# A nanobody against a U2A'/phosphoprotein 32 family domain

The starting design was a nanobody set against the loops of a metazoan U2A'/phosphoprotein 32 family A C-terminal domain-containing protein.

Target sequence: MARITEELIRRRSEHNNLEITTLEEISLHQQDIEKIEHLDKWCRNLKILYLQSNLIPKIENVGRLKYLEYLNLALNNITKVENLSGCESLQKLDFTVNFIGDLLSVESLKVNEHLKEM

Starting nanobody: QVQLQESGGGLVQAGGSLRLSCAASGRTDSIYVMGWFRQAPGKEREFVAAIMWEDGDTKYVDSVKGRFTISRDNSKNTVYLEMNSLKPEDTAVYYCGAILEPSIVFGFLEGFDYWGQGTQVTVSS

Here is the predicted structure of the unmutated complex.
């Protein structure tokens, strides 16, 4: 079980200069991550976020990622679609193979006006 | 538009091993995820493992982690399930499933639109 840390971000982005605030894309796929955290503070300029194939049960801590265009959460343990209203630029979202039990929660995506991918 | 055919099931003693295969045919150029599910008598079909076709990322149900391995051969459009250290509670019909396009897909069963006919795995004690 792993958590998101500055070291993980730098390793996965090869960001050896320590300026992760400018990062626009990161792949954290298959890192046994159990919680989305810190990215909306440390990496607020992200446009593309790969988080597929982790152990994430809840969409959270993404509300300050206002430039985020693509979020991949495929193959996680997410049960509810929520907390995405702050991702004002979101165009593509992938929940393939999760545990969504509250199908009405998908209606929360109607505020994400730029969603283009089905 | 995709047809799936499982093979490799059978009878095995506890502690033994089996390898399941699932060959895909038809519109296989669109495969996004393939997976394995199982259904024991009187129970609902449950998720076992899945693999993302392009990058090979995998997901397992906790009860099979460390014992089962999902893999694929893109050139043969085939997904495999290598089952080791089999237990009587692994007894079930095993189904192969496929998802052809990324989407907002919200449950393991609800996301898989294409299914094989199933192959029986029986683990005796």
């Amino acid at each position: 079980m792993a958590r998101i840390t500055e070291e993980l971000i730098r390793r996965r982005s090869e960001h050896n200069n320590l300026e992760i605030t400018t990062l626009e894309e990161i792949s954290l796929h298959q890192q046994d991550i159990e919680k989305i955290e810190h990215l909306d503070k440390w990496c607020r300029n992200l446009k593309i976020l790969y988080l597929q194939s982790n152990l994430i049960p809840k969409i959270e801590n993404v509300g300050r990622l206002k430039y985020l265009e693509y979020l991949n959460l495929a193959l996680n343990n997410i049960t509810k679609v929520e907390n995405l209203s702050g991702c004002e630029s979101l165009q593509k979202l992938d929940f393939t193979v999760n545990f969504i039990g509250d199908l009405l929660s998908v209606e929360s995506l109607k505020v994400n006006e730029h969603l283009k991918e089905m | 538009q995709v047809q799936l055919q499982e093979s490799g099931g059978g009878l095995v003693q506890a502690g033994g091993s089996l390898r399941l295969s699932c060959a895909a045919s038809g519109r296989t150029d669109s495969i996004y995820v393939m997976g394995w599910f199982r259904q024991a008598p009187g129970k609902e079909r449950e998720f076992v493992a899945a693999i993302m076709w392009e990058d090979g990322d995998t997901k397992y149900v906790d009860s099979v982690k460390g014992r089962f391995t999902i893999s694929r051969d893109n050139s043969k459009n085939t997904v495999y399930l290598e089952m080791n250290s089999l237990k009587p509670e692994d007894t079930a019909v095993y189904y192969c499933g496929a998802i052809l396009e990324p989407s907002i897909v919200f449950g393991f069963l609800e996301g898989f639109d294409y299914w094989g006919q199933g192959t029986q795995v029986t683990v005796s004690s």

With each chain numbered sequentially rather than by an antibody scheme, Y32 in the binder's CDR1 hydrogen-bonded to target D94. CDR2 reached target H29, Q30, Q52, S53 and L75 through N77, while CDR3 lay along target T96 through N98 and extended to L103 and M118.

All structures and binding changes here came from a prediction model, and none was measured. In each round, a script mutated the best design so far, called the parent sequence, and the variant was compared with it.

## The three CDRs and the target's loops

Round 1 altered the binder by A50→M + D57→Y + V105→I, and its predicted grip loosened sharply. The model could not place the variant reliably. Binder D57 had hydrogen-bonded to target H29 and S53, A50 had no steady partner, and V105 only grazed target F95. All three side chains grew, so crowding was plausible, but no one mutation could be blamed.

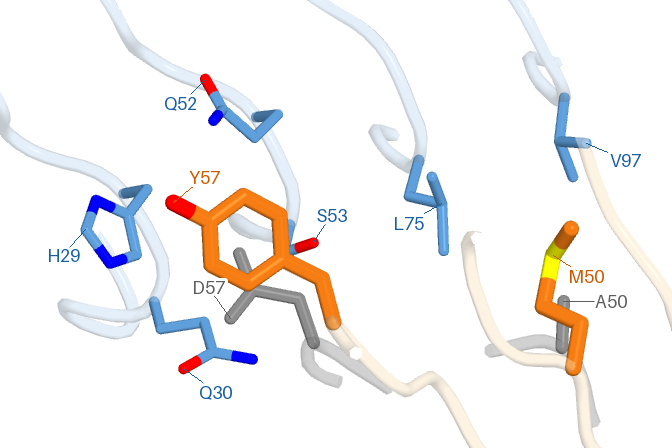
Binder D57→Y and A50→M near target H29, S53, L75 and V97, with old side chains in gray, new ones in orange and target residues in blue. These views use one predicted model apiece and draw its polar contacts as dashes; the description keeps to bonds found in a majority of the models.

For round 2's I99→F + V105→T variant, expected binding was on par with the parent sequence, which stayed in place. Binder F99 rested on target T96 as isoleucine had, and T105 traded a glancing contact with target F95 for one with L103. Binder P102 and S103 gained contacts with target D94 and T96, without a net benefit.

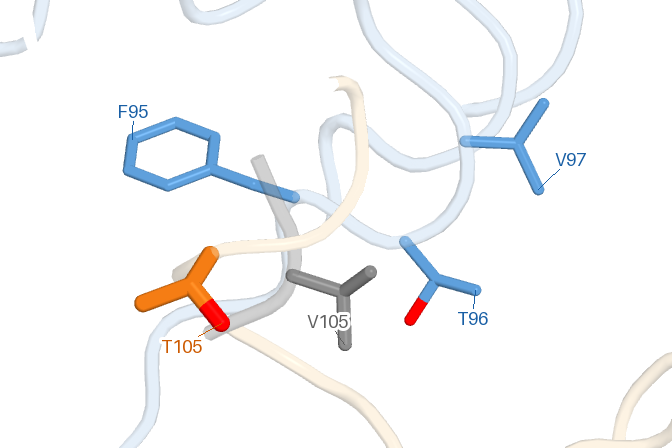
Binder V105→T near target F95, T96 and V97.

With Y32→W + V105→I in round 3, the binder was predicted to bind far worse. No dependable pose emerged. Tryptophan is larger than tyrosine and lacks its hydroxyl, so it may have disrupted binder Y32's hydrogen bond to target D94. However, V105→I had also appeared in round 1 and could have contributed both times.

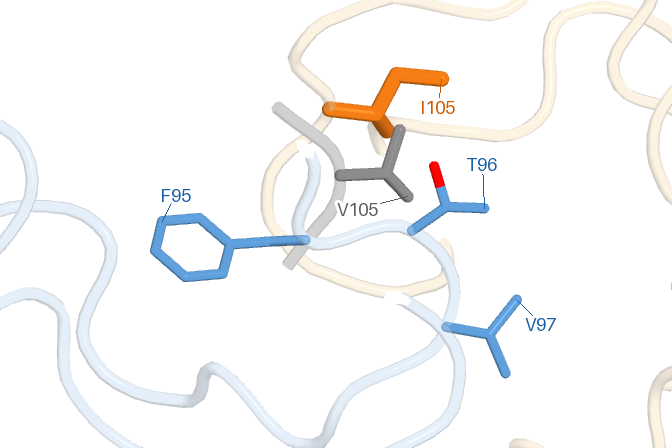
Binder V105→I beside target F95, T96 and V97.

In round 4, the model estimated that D57→L + E110→G greatly boosted binding, and this became the parent sequence. Binder L57 gave up aspartate's hydrogen bonds and nestled against target H29, Q30, Q52 and S53. Polar residues have carbon surfaces too, and leucine can cover them without burying a charge.

Where binder E110 had lacked a steady partner, G110 formed a backbone-to-backbone hydrogen bond with target V97, perhaps because glycine allowed a closer approach. The binder's framework residue F37 met target F99, its T58 backbone bonded to target S53, and its K59 bonded to the backbone of target V97. The two mutations shared the credit.

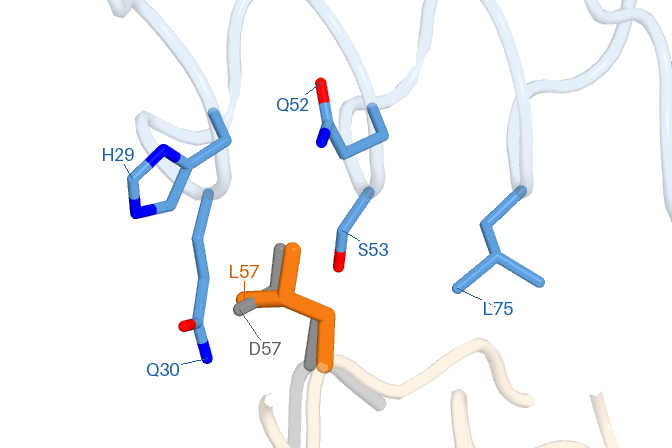
Binder D57→L among target H29, Q30, Q52, S53 and L75.

## CDR3 along the target's F95 to I100 loop

Round 5 introduced G107→M, and the modelled grip loosened. Binder G107 had only brushed target I100, whereas methionine leaned on target T96. Binder K59 picked up target F99, but F37 and F47 lost it, and G110 lost its bond to target V97. The added side chain seemed to disturb how the loop seated.

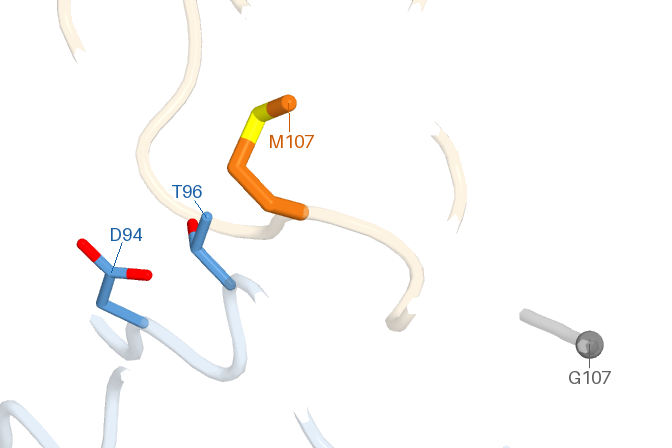
Binder G107→M near target D94 and T96, with the old binder laid onto the new pose.

For S103→L in round 6, binding was expected to be weaker than the parent sequence's. Binder S103 had bonded through its backbone to target F95 and T96, and leucine kept only the T96 link. The binder's F37 and G110 contacts disappeared again. Leucine may have been too bulky for a spot where the two backbones ran so close.

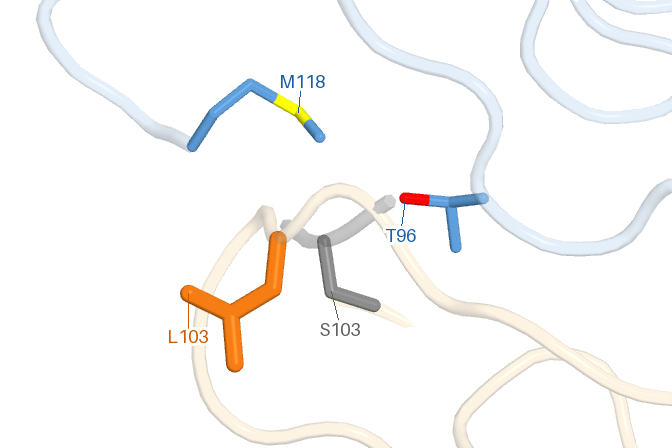
Binder S103→L near target T96 and M118.

Given L57→V + F108→L + G110→S in round 7, the nanobody was predicted to bind far worse, and its placement became uncertain. Binder F108 had only skimmed target F99, so the likelier causes were a shorter reach from binder 57 toward target H29 and Q52, or a side chain at binder 110 beside target V97. The round could not separate them.

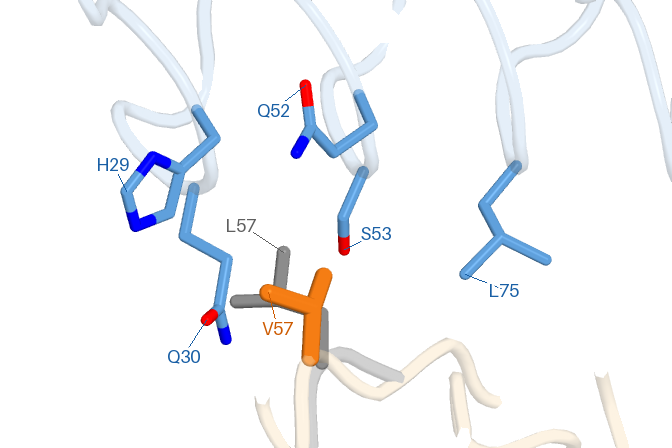
Binder L57→V facing target H29, Q30, Q52, S53 and L75.

The model estimated that round 8's Y32→N + G107→V + G110→T severely diminished binding. It found no trustworthy arrangement of the complex. These mutations removed the binder's ring beside target D94 and T96 and put branched side chains on two glycines near target I100 and V97. Any of them might have unsettled the fit.

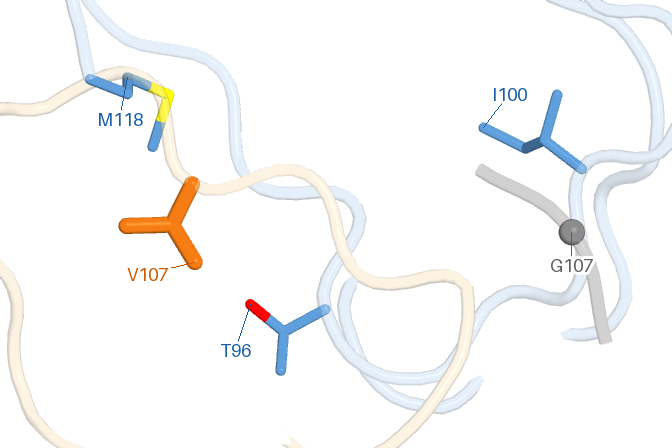
Binder G107→V near target T96, I100 and M118, with the variant laid onto the earlier design's pose.

## Around target L75, D94 and M118

Round 9 changed the binder by M52→L + I104→T + G110→E, loosening its predicted hold. Binder L52 kept methionine's contacts with target Q52 and L75. The smaller, more polar T104 only grazed target L93, K116 and M118, where isoleucine had sat firmly against M118.

Restoring binder E110 removed the bond to target V97, and binder F37 left target F99. New contacts from binder L109 to target I100 and L103 apparently did not compensate, which pointed toward positions 104 and 110 without isolating either.

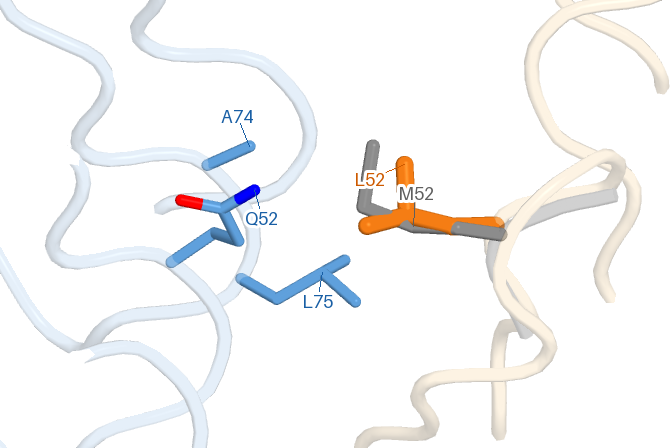
Binder M52→L beside target Q52, A74 and L75.

For Y32→N alone in round 10, expected binding was much weaker than the parent sequence's. Binder Y32 had bonded to target D94 while lying against T96, but asparagine lost the bond and scarcely reached T96. Binder K59 also lost its bond to target V97. Although asparagine can donate hydrogen bonds, this site appeared to need tyrosine's length and shape.

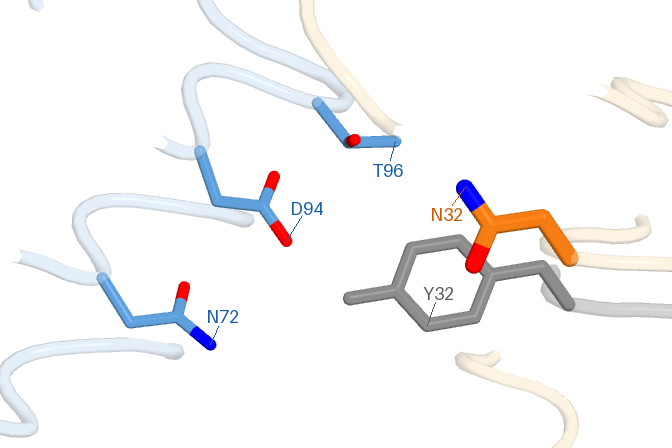
Binder Y32→N near target N72, D94 and T96.

With L57→A + I104→F + F106→M in round 11, predicted binding was far worse. Binder F104 spread over target K92, L93, D94, E117 and M118, and binder 106 moved from target V106 to I100. Meanwhile, binder A57 retained only target Q30, and the T58 bond to target S53 and K59 bond to target V97 vanished. The wider CDR3 contact may have been outweighed by a loosened CDR2.

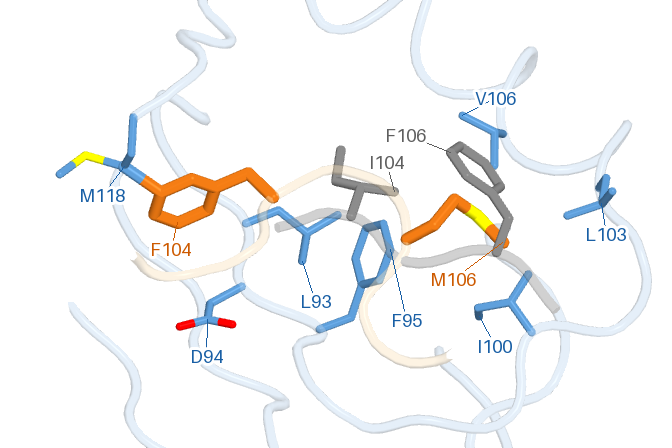
Binder I104→F and F106→M among target L93, D94, I100, V106 and M118.

## The middle of CDR3 and the surface around target V97

In round 12, the model estimated that F106→A improved binding, making this the new parent sequence. Binder F106 had reached target V106, in a helix, while alanine tucked against target F95. In this design its backbone also paired with target I100. Removing the ring probably let CDR3 settle closer to the target's loop.

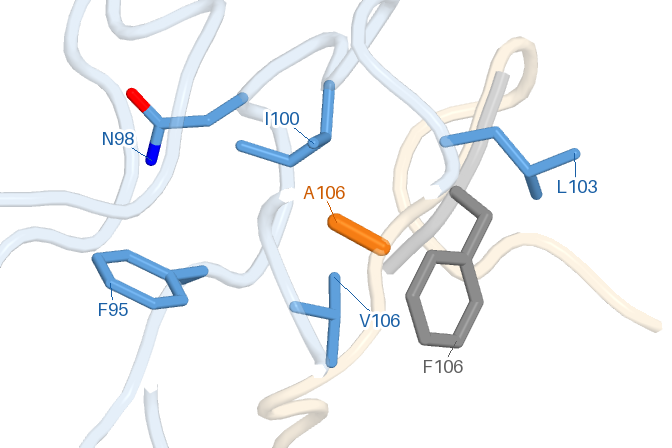
Binder F106→A among target F95, N98, I100, L103 and V106.

Round 13 altered the binder by I99→V + S103→T + F108→Y. Its predicted grip tightened, and all three were carried forward. Binder T103 preserved serine's backbone bonds to target F95 and T96 and added side-chain contact with T96, plausibly through its extra methyl group.

Binder V99 stayed on target T96, while binder 108 exchanged its contact with target G101 for a light touch on F99. Binder Y32 and I104 gained contact with target D94 and F95, respectively. Threonine offered the most direct explanation, but was never tried alone.

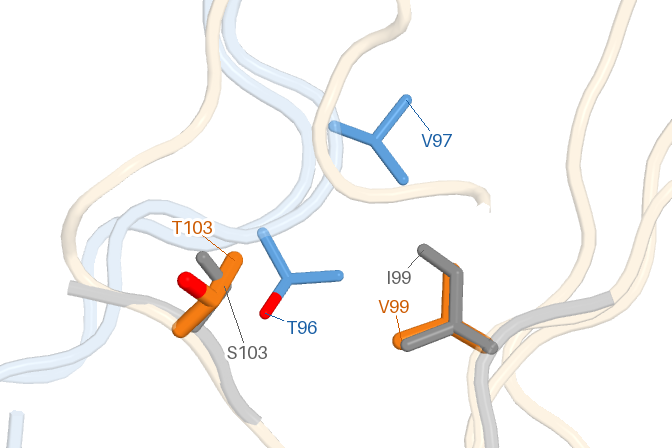
Binder S103→T and I99→V beside target T96 and V97.

For round 14's G107→I variant, expected binding fell far below that of the parent sequence. Binder G107 had lightly touched target N98, F99, I100 and L103. Isoleucine instead met target L109 and L115, and the pose shifted. Binder F37, A50 and T103 lost their respective links to target F99, V97 and F95. As with methionine, there seemed to be no room for the side chain in the existing fit.

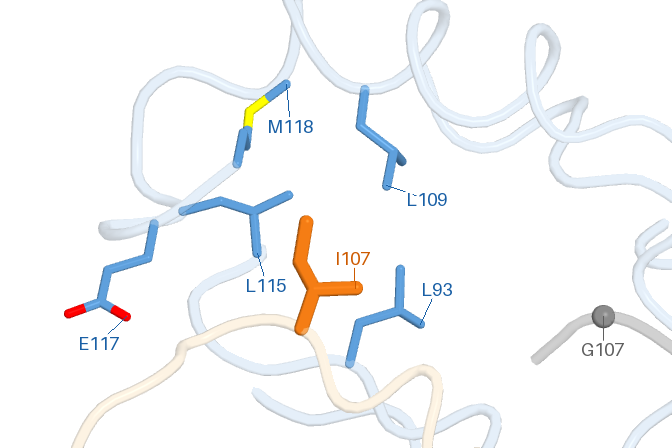
Binder G107→I near target L93, L109, L115 and M118, with the old binder laid onto the new pose.

With A50→M in round 15, the nanobody was predicted to bind far worse. Binder A50 by now rested against target V97, and methionine kept that contact while adding target L75. However, binder F47 lost target V97, Y32 lost its close fit against target D94, and T58 lost its bond to target S53. The longer side chain likely acted as a wedge, consistent with round 1.

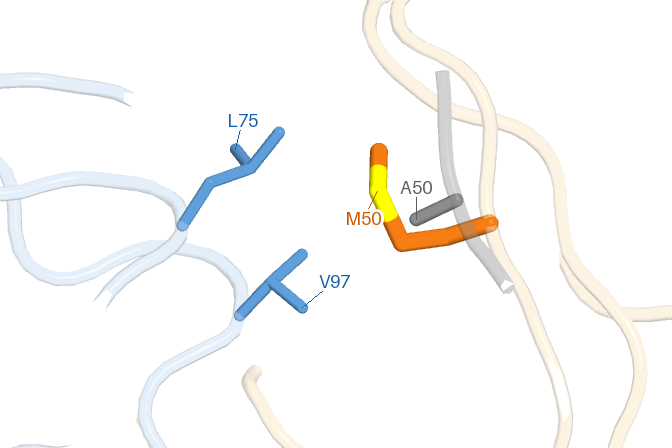
Binder A50→M beside target L75 and V97.

The model estimated that P102→K + A106→T + G110→Y in round 16 sharply diminished binding. Binder K102 only grazed target D94, despite their opposite charges, and T106 lost alanine's contacts with target F95 and I100. Binder Y110 covered target V97, N98 and F99 but gave up glycine's backbone bond. Binder K59 and T103 also lost backbone links to the target, suggesting that the added bulk held the chains apart.

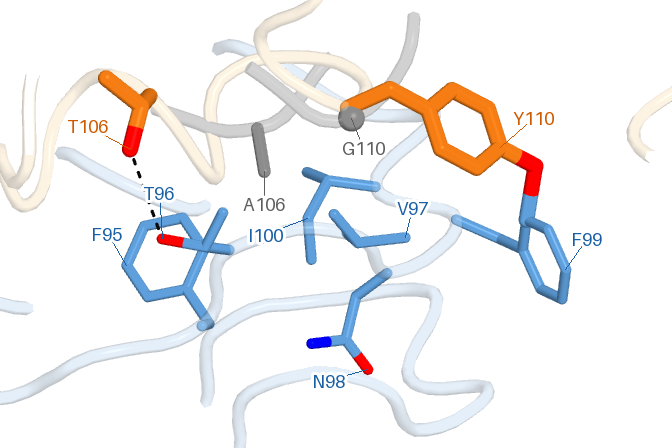
Binder G110→Y and A106→T along target F95 through I100.

## The whole interface

The best design came from round 13 and carried D57→L + I99→V + S103→T + F106→A + F108→Y + E110→G. Its interface was modelled with confidence, and its predicted binding was far better than the starting design's.

Final nanobody: QVQLQESGGGLVQAGGSLRLSCAASGRTDSIYVMGWFRQAPGKEREFVAAIMWEDGLTKYVDSVKGRFTISRDNSKNTVYLEMNSLKPEDTAVYYCGAVLEPTIVAGYLGGFDYWGQGTQVTVSS

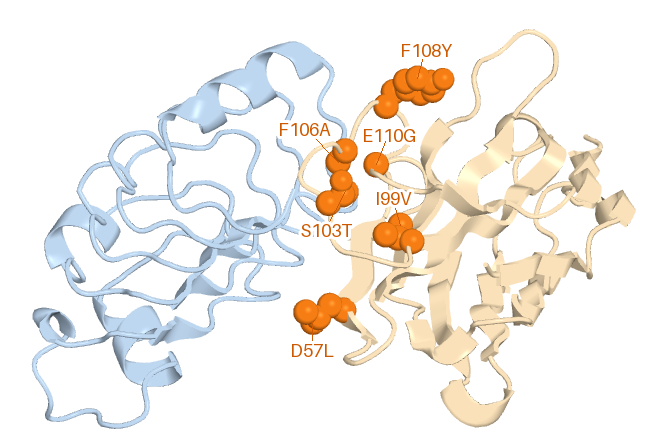
The final complex, with the target in pale blue, the binder in pale orange and side chains that differ from the start as orange spheres.

The predictions favored a binder lying close along the target's F95 to I100 loop. Binder T103, A106 and G110 paired with its backbone, while small residues at binder 50 and 107 apparently left it room. Framework F37 and F47 covered target F99, and F47, A50 and F112 surrounded target V97. Position 110 was only changed alongside others, but every move away from glycine accompanied a predicted loss.

Around that loop, the model preferred binder Y32 for target D94 and T96, L57 for the patch at target H29, Q30, Q52 and S53, and I104 for the hydrophobic surface around target F95 and M118. Binder M52 and K59 covered target L75, with the lysine also bonding to target N76, N77 and V97. Binder 99 stayed against target T96 with each hydrophobic side chain tried.

The predictions argued against shortening binder 32 or 57, and against bulk at binder 50, 103, 106, 107 or 110. Larger side chains often found new contacts, but in the central positions these tended to come at the expense of backbone hydrogen bonds and the framework's contact with the target.